Q: The target is an ELMO domain-containing protein from Pentapetalae.

Target sequence: MRLLLKQVGDRATWEYPFAVAGINVSFMLIQMLDLCSAKPRCLPGINFVKLLAEDEDAFDVLYCIAFAMMDAQWLAMHASYMDFNDVLQVTRLQLERELSLEDINRMTDLPAYNLV

Starting minibinder: PPKLSDEEKKVMKEIFEENFKEFEKEVEPYDKDLKDELKKAMEKLFESDDFDFDEFVDLMKALNEFIRDILRNIKKENKD

This is the structural model for those sequences.
Amino acid sequence: MRLLLKQVGDRATWEYPFAVAGINVSFMLIQMLDLCSAKPRCLPGINFVKLLAEDEDAFDVLYCIAFAMMDAQWLAMHASYMDFNDVLQVTRLQLERELSLEDINRMTDLPAYNLV
Amino acid sequence: PPKLSDEEKKVMKEIFEENFKEFEKEVEPYDKDLKDELKKAMEKLFESDDFDFDEFVDLMKALNEFIRDILRNIKKENKD
């Protein structure tokens, strides 16, 4: 929580609308991992549950990674508020790709872990 | 510290409403009370003239606890 608060605090004083970003990242993760389905069958969701079985902090780490990726993508795209959902979608696709990689056995194996 | 303009607040509210519609459909059969509480909390956040960081943190904590509860249930079902 302290890392997340620090990230949000820094972003709250910056032009990026970070107040809304955190909640939308949570919405995106629910969809990406297929969490509200009776039987999620998507590869990112299946693989994430395996990571969670070995690391009870895995969701907190994933949330921080997603937030860091969105921040990096926002800056790289030189985004405006009108681009917010595009940035969110690009972030989702990159997370799906990383969670679908072979040889991901720990959260630290995710390439985007280096952002946190 | 920079304040959000009225136009920025409007855009952020529109973004939330668009993404919340999809979340709403997925969550309602699972936890209608959480859906209603999130909607009310987000409306309160956007009515403020200044960004209220503490209210934002409380909302993020509530939503993330909801996600953790879902993950615990999925983990239990996968062990079957």

A: All structures and binding outcomes here are computer predictions, not measurements.

Q: The first variant is L59F, in the binder's third helix, where leucine rests against the target's Ile23. What happens?

A: It is predicted to bind far more tightly and becomes the template. Phe59 keeps Ile23 and also reaches the target's Phe27. The larger ring probably fills this hydrophobic patch more completely.

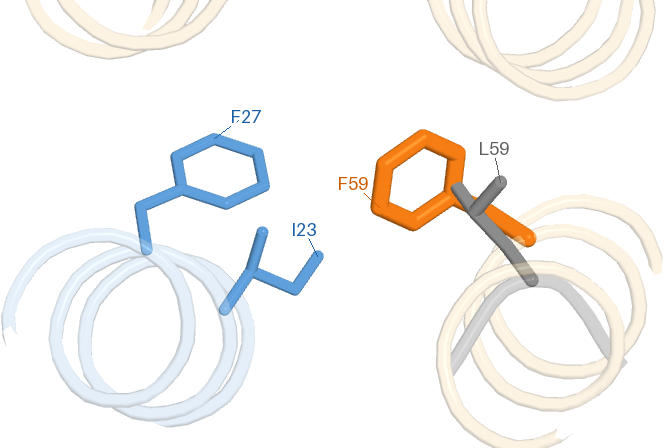
L59F beside the target's Ile23 and Phe27, with the old side chain gray, the new one orange and target residues blue. The close-ups each come from a single predicted structure, whose polar contacts are dashed; the text counts only contacts that most of the models share.

Q: What about L4M+F56Y? The binder's loop residue Leu4 touches the target's Tyr16, Pro17 and Tyr81, while Phe56, in helix 3, meets its Val8, Ala19 and Ile23.

A: Predicted binding hardly moves, so the template stays. Methionine keeps all of leucine's partners, and tyrosine trades Val8 for the target's Leu4. Both mutations roughly preserve size and character, which may explain the tolerance.

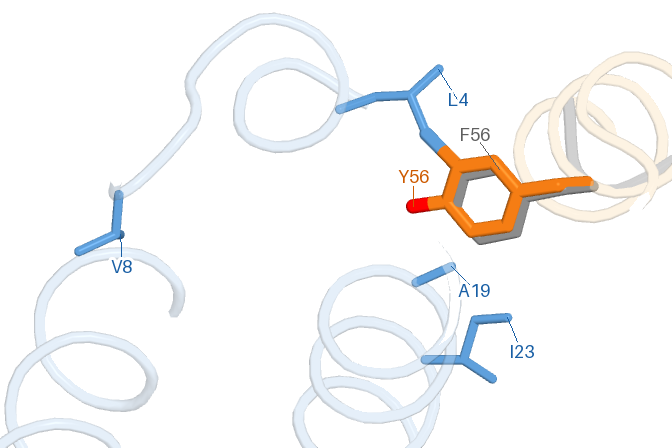
F56Y with the target's Leu4, Val8, Ala19 and Ile23.

Q: In F23Q+F46R, the binder's Phe23, in helix 1, starts against the target's Phe27 and Ile30, and Phe46, in helix 2, against its Tyr16. How does that fare?

A: This variant is predicted to bind far more weakly and is dropped. Gln23 keeps Phe27 and hydrogen-bonds to the target's Gln31 but loses Ile30, while Arg46 has no lasting partner. One polar bond probably cannot repay the lost hydrophobic burial, though either mutation could be responsible.

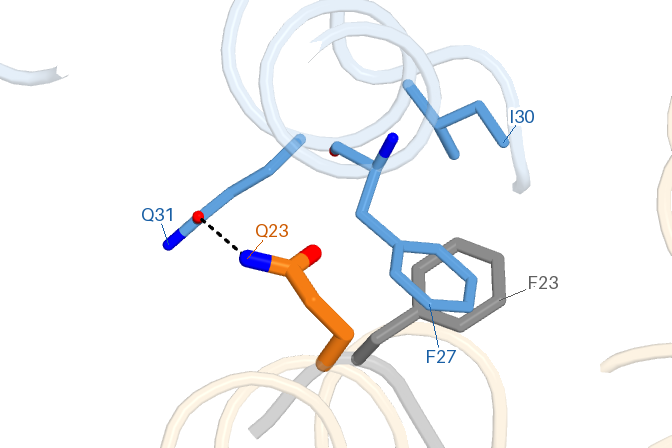
F23Q with the target's Phe27, Ile30 and Gln31.

Q: And E22Q+L63V+N78M? Glu22, in helix 1, grazes the target's Gln31. In helix 3, Leu63 contacts its Phe27, and Asn78 touches its Val49 and hydrogen-bonds to its Ala38 backbone.

A: Much weaker binding is predicted, so the template stands. Gln22 remains marginal, Val63 only brushes the target's Ser26, and Met78 gives up the hydrogen bond while touching Val49 and the target's Ala53. Valine may be too short to reach Phe27, but its effect is not isolated.

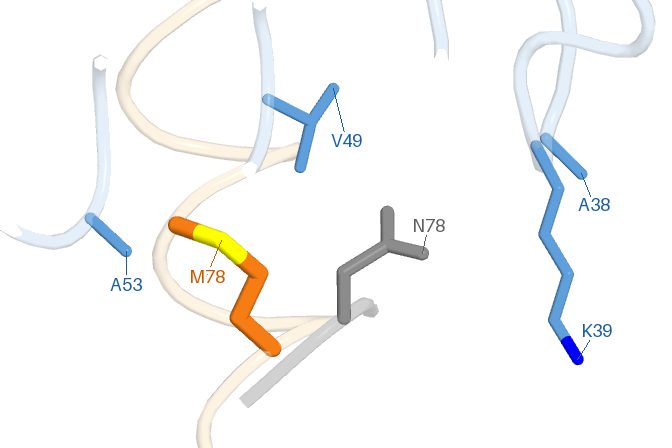
N78M with the target's Ala38, Lys39, Val49 and Ala53.

Q: Next is P2L+F20K+F46L. Pro2, near the binder's start, touches the target's Glu15, Phe20 in helix 1 meets its Phe27, and Phe46 meets its Tyr16.

A: The variant is predicted to bind far more weakly and is set aside. Leu2 keeps Glu15, but neither Lys20 nor Leu46 holds a steady contact. Replacing a ring beside Phe27 with a charge is a plausible cause, as is shrinking residue 46.

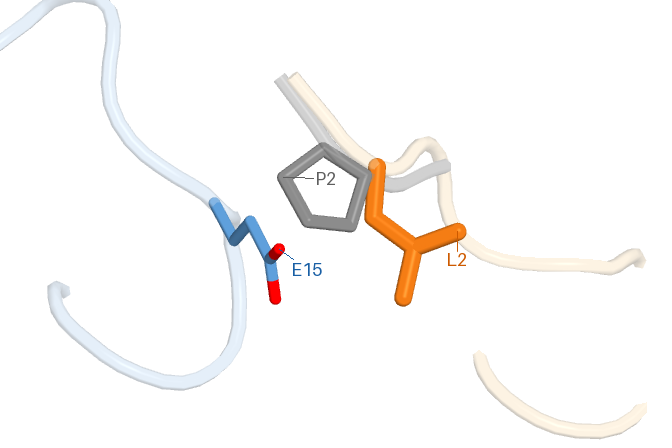
P2L with the target's Glu15.

Q: What does I15F+E22V+F53Q do? Ile15, in helix 1, touches the target's Phe84, Glu22 skims its Gln31, and Phe53, in helix 3, contacts its Val8 and Ala12.

A: Predicted binding is about the same, and nothing is kept. Phe15 spreads across the target's Met82, Phe84 and Asn85, Val22 stays peripheral, and Gln53 loses contact. A gain and a loss may cancel, or these positions may matter little.

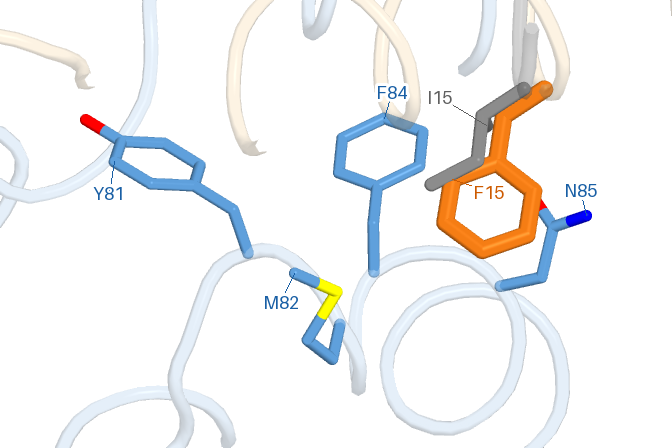
I15F with the target's Tyr81, Met82, Phe84 and Asn85.

Q: How about P1S+I74V? The binder's terminal Pro1 just brushes the target's Glu15, and Ile74, late in helix 3, sits against its Leu35 and Val49.

A: This one is predicted to bind more tightly and becomes the template. Ser1 has no stable partner, while Val74 keeps both of isoleucine's. The smaller side chain might fit more comfortably, but the contacts do not explain the gain or show which mutation supplies it.

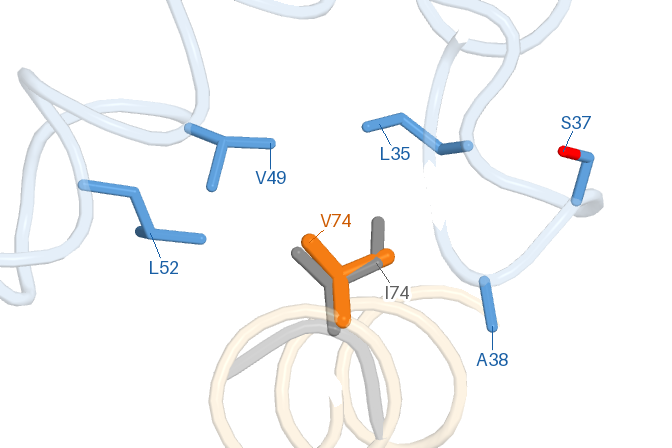
I74V with the target's Leu35, Ser37, Ala38, Val49 and Leu52.

Q: Then comes M12L+K39E+F66L. Met12, in helix 1, touches the target's Val20, Tyr81 and Phe84. Lys39, in helix 2, has no steady partner, and Phe66, in helix 3, meets the target's Ile30.

A: Tighter binding is predicted, and all three mutations enter the template. Leu12 nestles among the target's Tyr16, Pro17, Tyr81 and Phe84, leaving Val20 to the binder's Phe16. Neither Glu39 nor Leu66 holds a target contact. Leucine's branched shape may suit that ring-lined pocket, although the credit cannot be separated.

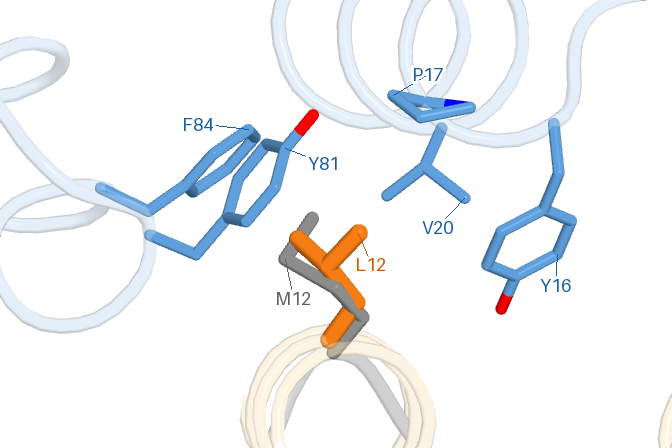
M12L with the target's Tyr16, Pro17, Val20, Tyr81 and Phe84.

Q: What follows from Y30E+F53L? Tyr30, in helix 1, leans on the target's Cys36, and Phe53 now lies against its Val8, Asp10, Arg11 and Trp14.

A: The pair is predicted to bind more weakly and is not kept. Glu30 loses touch with the target, Leu53 retains only Trp14, and the binder's Asp54 loses its salt bridge to Arg11. Removing either ring could account for the decline.

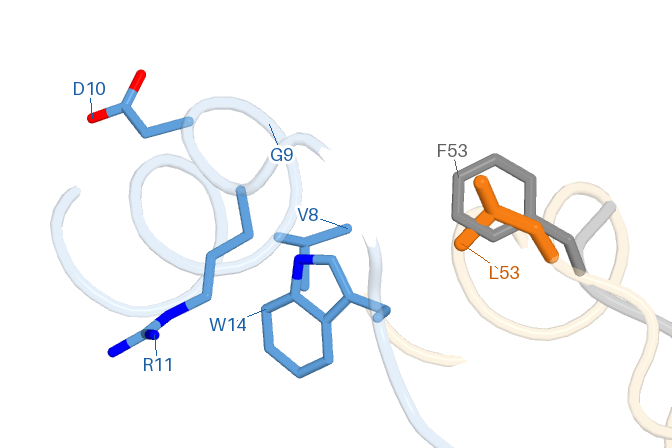
F53L with the target's Val8, Gly9, Asp10, Arg11 and Trp14.

Q: Consider I15A+K61R+N78A. Ile15 contacts the target's Phe84, Lys61 in helix 3 grazes its Leu5, and Asn78 engages its Ala38 backbone and Val49.

A: The prediction is essentially unchanged, as is the template. Both alanines make only glancing contacts, and Arg61 still just skims Leu5. This suggests that neither Ile15 nor the Asn78 hydrogen bond is essential.

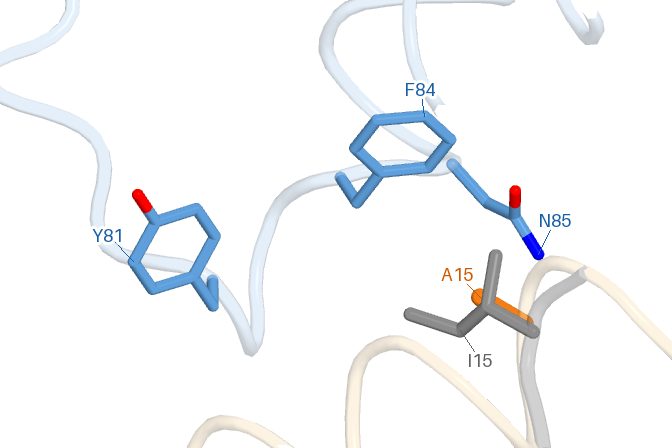
I15A with the target's Tyr81, Phe84 and Asn85.

Q: What of D54F alone? Asp54, early in helix 3, forms a salt bridge with the target's Arg11.

A: It is predicted to bind about as tightly, so Asp54 stays. Phe54 lies against Arg11 instead, and the binder's Ser1 gains a hydrogen bond to the target's Glu15. Arginine can partner rings as well as acids, so one interaction may replace the other.

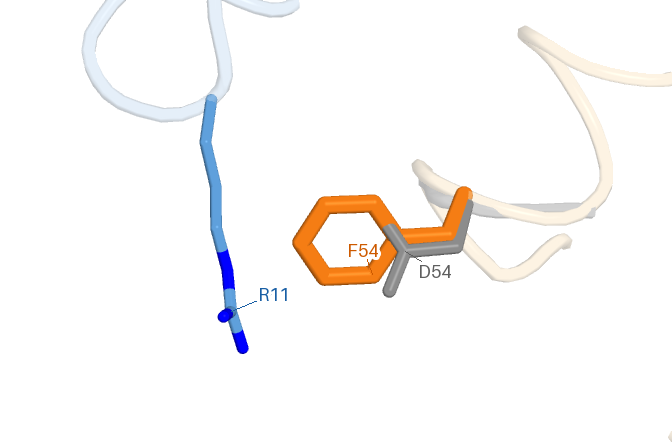
D54F with the target's Arg11.

Q: And V74W, where the binder's valine touches the target's Leu35, Ala38 and Val49?

A: Predicted binding is far weaker, and valine stays. Trp74 touches more of the target, including Asp34, Lys39, Pro40 and Gly45, and hydrogen-bonds to its Ser37 backbone. Yet the binder's Phe16, Phe23 and Phe53 each lose a partner. The bulky ring probably shifts the whole binder, so added local contacts need not mean a better fit.

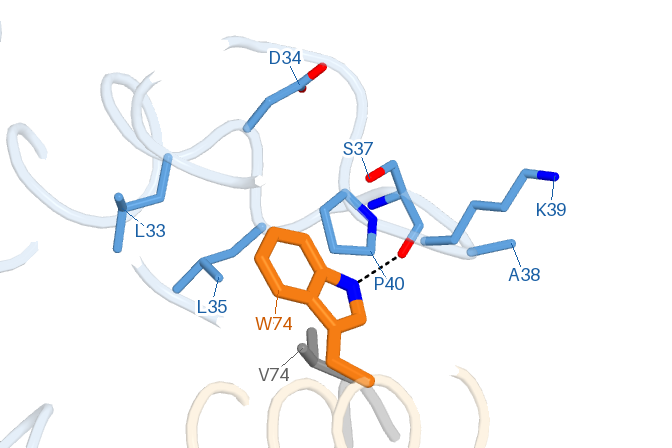
V74W with the target's Leu33, Asp34, Leu35, Ser37, Ala38, Lys39 and Pro40.

Q: How does E8F+V74F+E77Q compare? Glu8, in helix 1, contacts the target's Tyr81, Val74 has the same partners as before, and Glu77, in helix 3, touches its Ala38.

A: It is predicted to bind more weakly and is discarded. Phe8 and Gln77 keep their partners, while Phe74 exchanges Ala38 for the target's Pro40. The binder's Leu4 and Leu12 both lose the target's Pro17. Crowding at position 74 would fit the tryptophan result, though the other mutations may contribute.

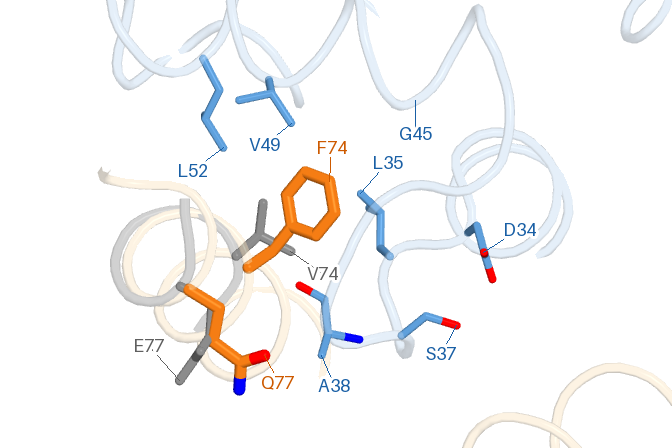
V74F and E77Q with the target's Asp34, Leu35, Ser37, Ala38, Gly45, Val49 and Leu52.

Q: What about F16M+R68Y? Phe16, in helix 1, covers the target's Val20, Ile23 and Phe27, and Arg68, in helix 3, scarcely reaches its Met1.

A: No clear change in binding is predicted, so the template holds. Met16 keeps Val20 and Ile23 but not Phe27, and Tyr68 hydrogen-bonds to the target's Asp60. Methionine may preserve enough hydrophobic cover, or the new bond may offset a loss.

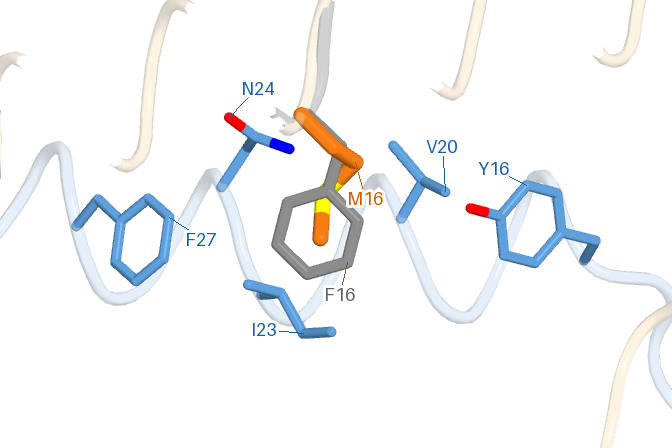
F16M with the target's Tyr16, Val20, Ile23, Asn24 and Phe27.

Q: And F16E, replacing that same ring over the target's Val20, Ile23 and Phe27?

A: This variant is predicted to bind more weakly and is not adopted. Glu16 hydrogen-bonds to the target's Asn24 but keeps only Ile23 of the original partners. Burying a charge on a greasy surface probably costs more than the bond returns.

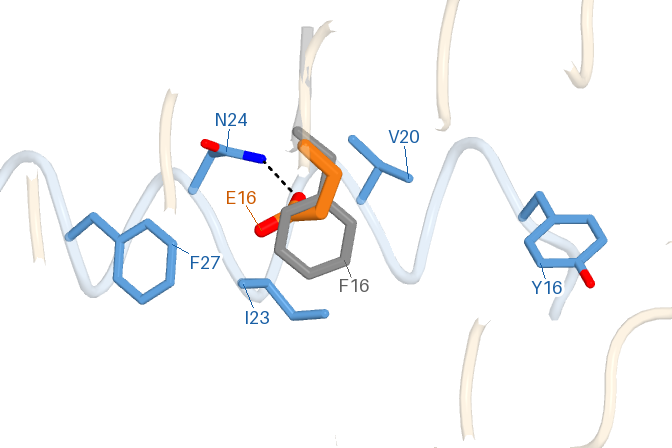
F16E with the target's Tyr16, Val20, Ile23, Asn24 and Phe27.

Q: What does F53L do by itself, given Phe53's contacts with the target's Val8, Asp10, Arg11 and Trp14?

A: Predicted binding stays level, and the template is retained. Leu53 merely brushes Val8, and the Asp54 salt bridge disappears, so these contacts seem dispensable. That points to Y30E as the likelier cause of the earlier pair's decline.

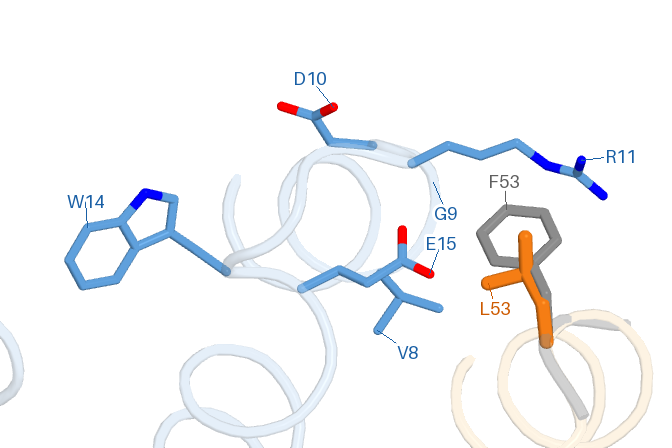
F53L with the target's Val8, Gly9, Asp10, Arg11, Trp14 and Glu15.

Q: How about N64Y? Asn64, in helix 3, touches the target's Met1 and hydrogen-bonds to its backbone.

A: The variant is predicted to bind much as before and is not carried forward. Tyr64 finds no steady partner. A bond to a chain end, which is often mobile, probably adds little.

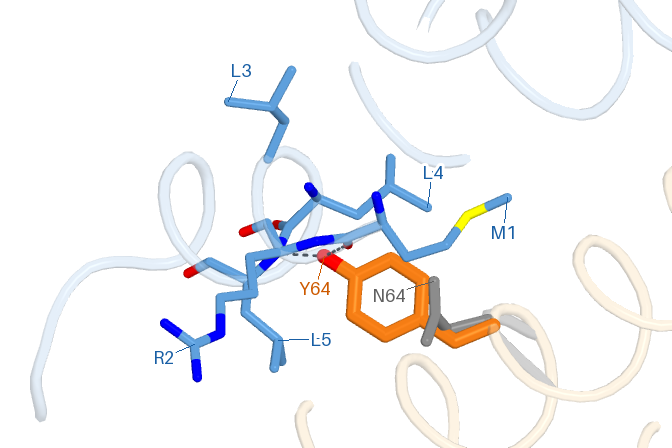
N64Y with the target's Met1, Arg2, Leu3, Leu4 and Leu5.

Q: And F16I, again at the binder position facing the target's Val20, Ile23 and Phe27?

A: Predicted binding is similar, so Phe16 remains. Ile16 keeps Val20 and Ile23 and loses Phe27. Alongside methionine and glutamate, this suggests the position needs a hydrophobic side chain, not necessarily a ring.

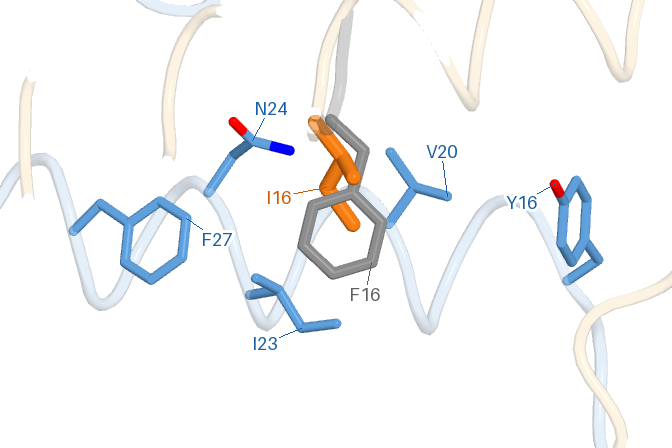
F16I with the target's Tyr16, Val20, Ile23, Asn24 and Phe27.

Q: Which design is best overall?

A: The template carrying P1S+M12L+K39E+L59F+F66L+I74V, which is predicted to bind far more tightly than the starting design.

Final sequence: SPKLSDEEKKVLKEIFEENFKEFEKEVEPYDKDLKDELEKAMEKLFESDDFDFDEFVDFMKALNELIRDILRNVKKENKD

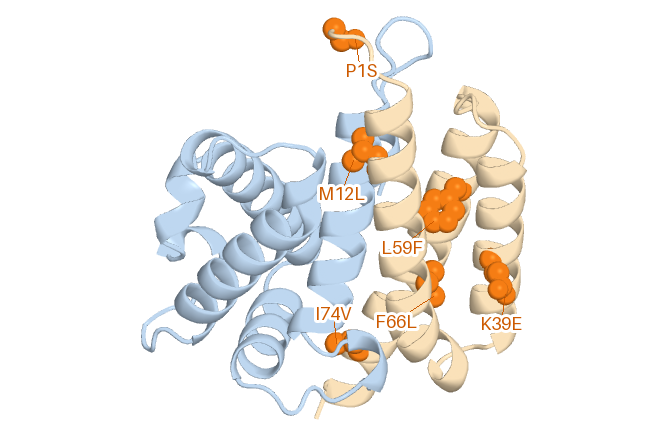
The whole final complex, with the target pale blue, the binder pale orange and side chains that differ from the start as orange spheres.

Q: What does this target want from a binder?

A: The predictions favor hydrophobic cover of the target's Val20, Ile23, Phe27 and Ile30 by binder helices 1 and 3. The clearest gain comes from phenylalanine at binder position 59, and position 16 accepts several sizeable nonpolar side chains. The binder's Phe20, Phe23, Tyr30 and Leu63 look worth keeping, though each is only changed alongside other residues.

On either side of that core, the favored design places Leu12 among the target's Tyr16, Pro17, Tyr81 and Phe84, and a compact Val74 against its Leu35 and Val49. Binder positions 15, 53, 54, 64 and 78 appear more forgiving. The predictions argue against bulky rings at 74 and against trading hydrophobic core contacts for charged or polar groups, even when these gain a hydrogen bond.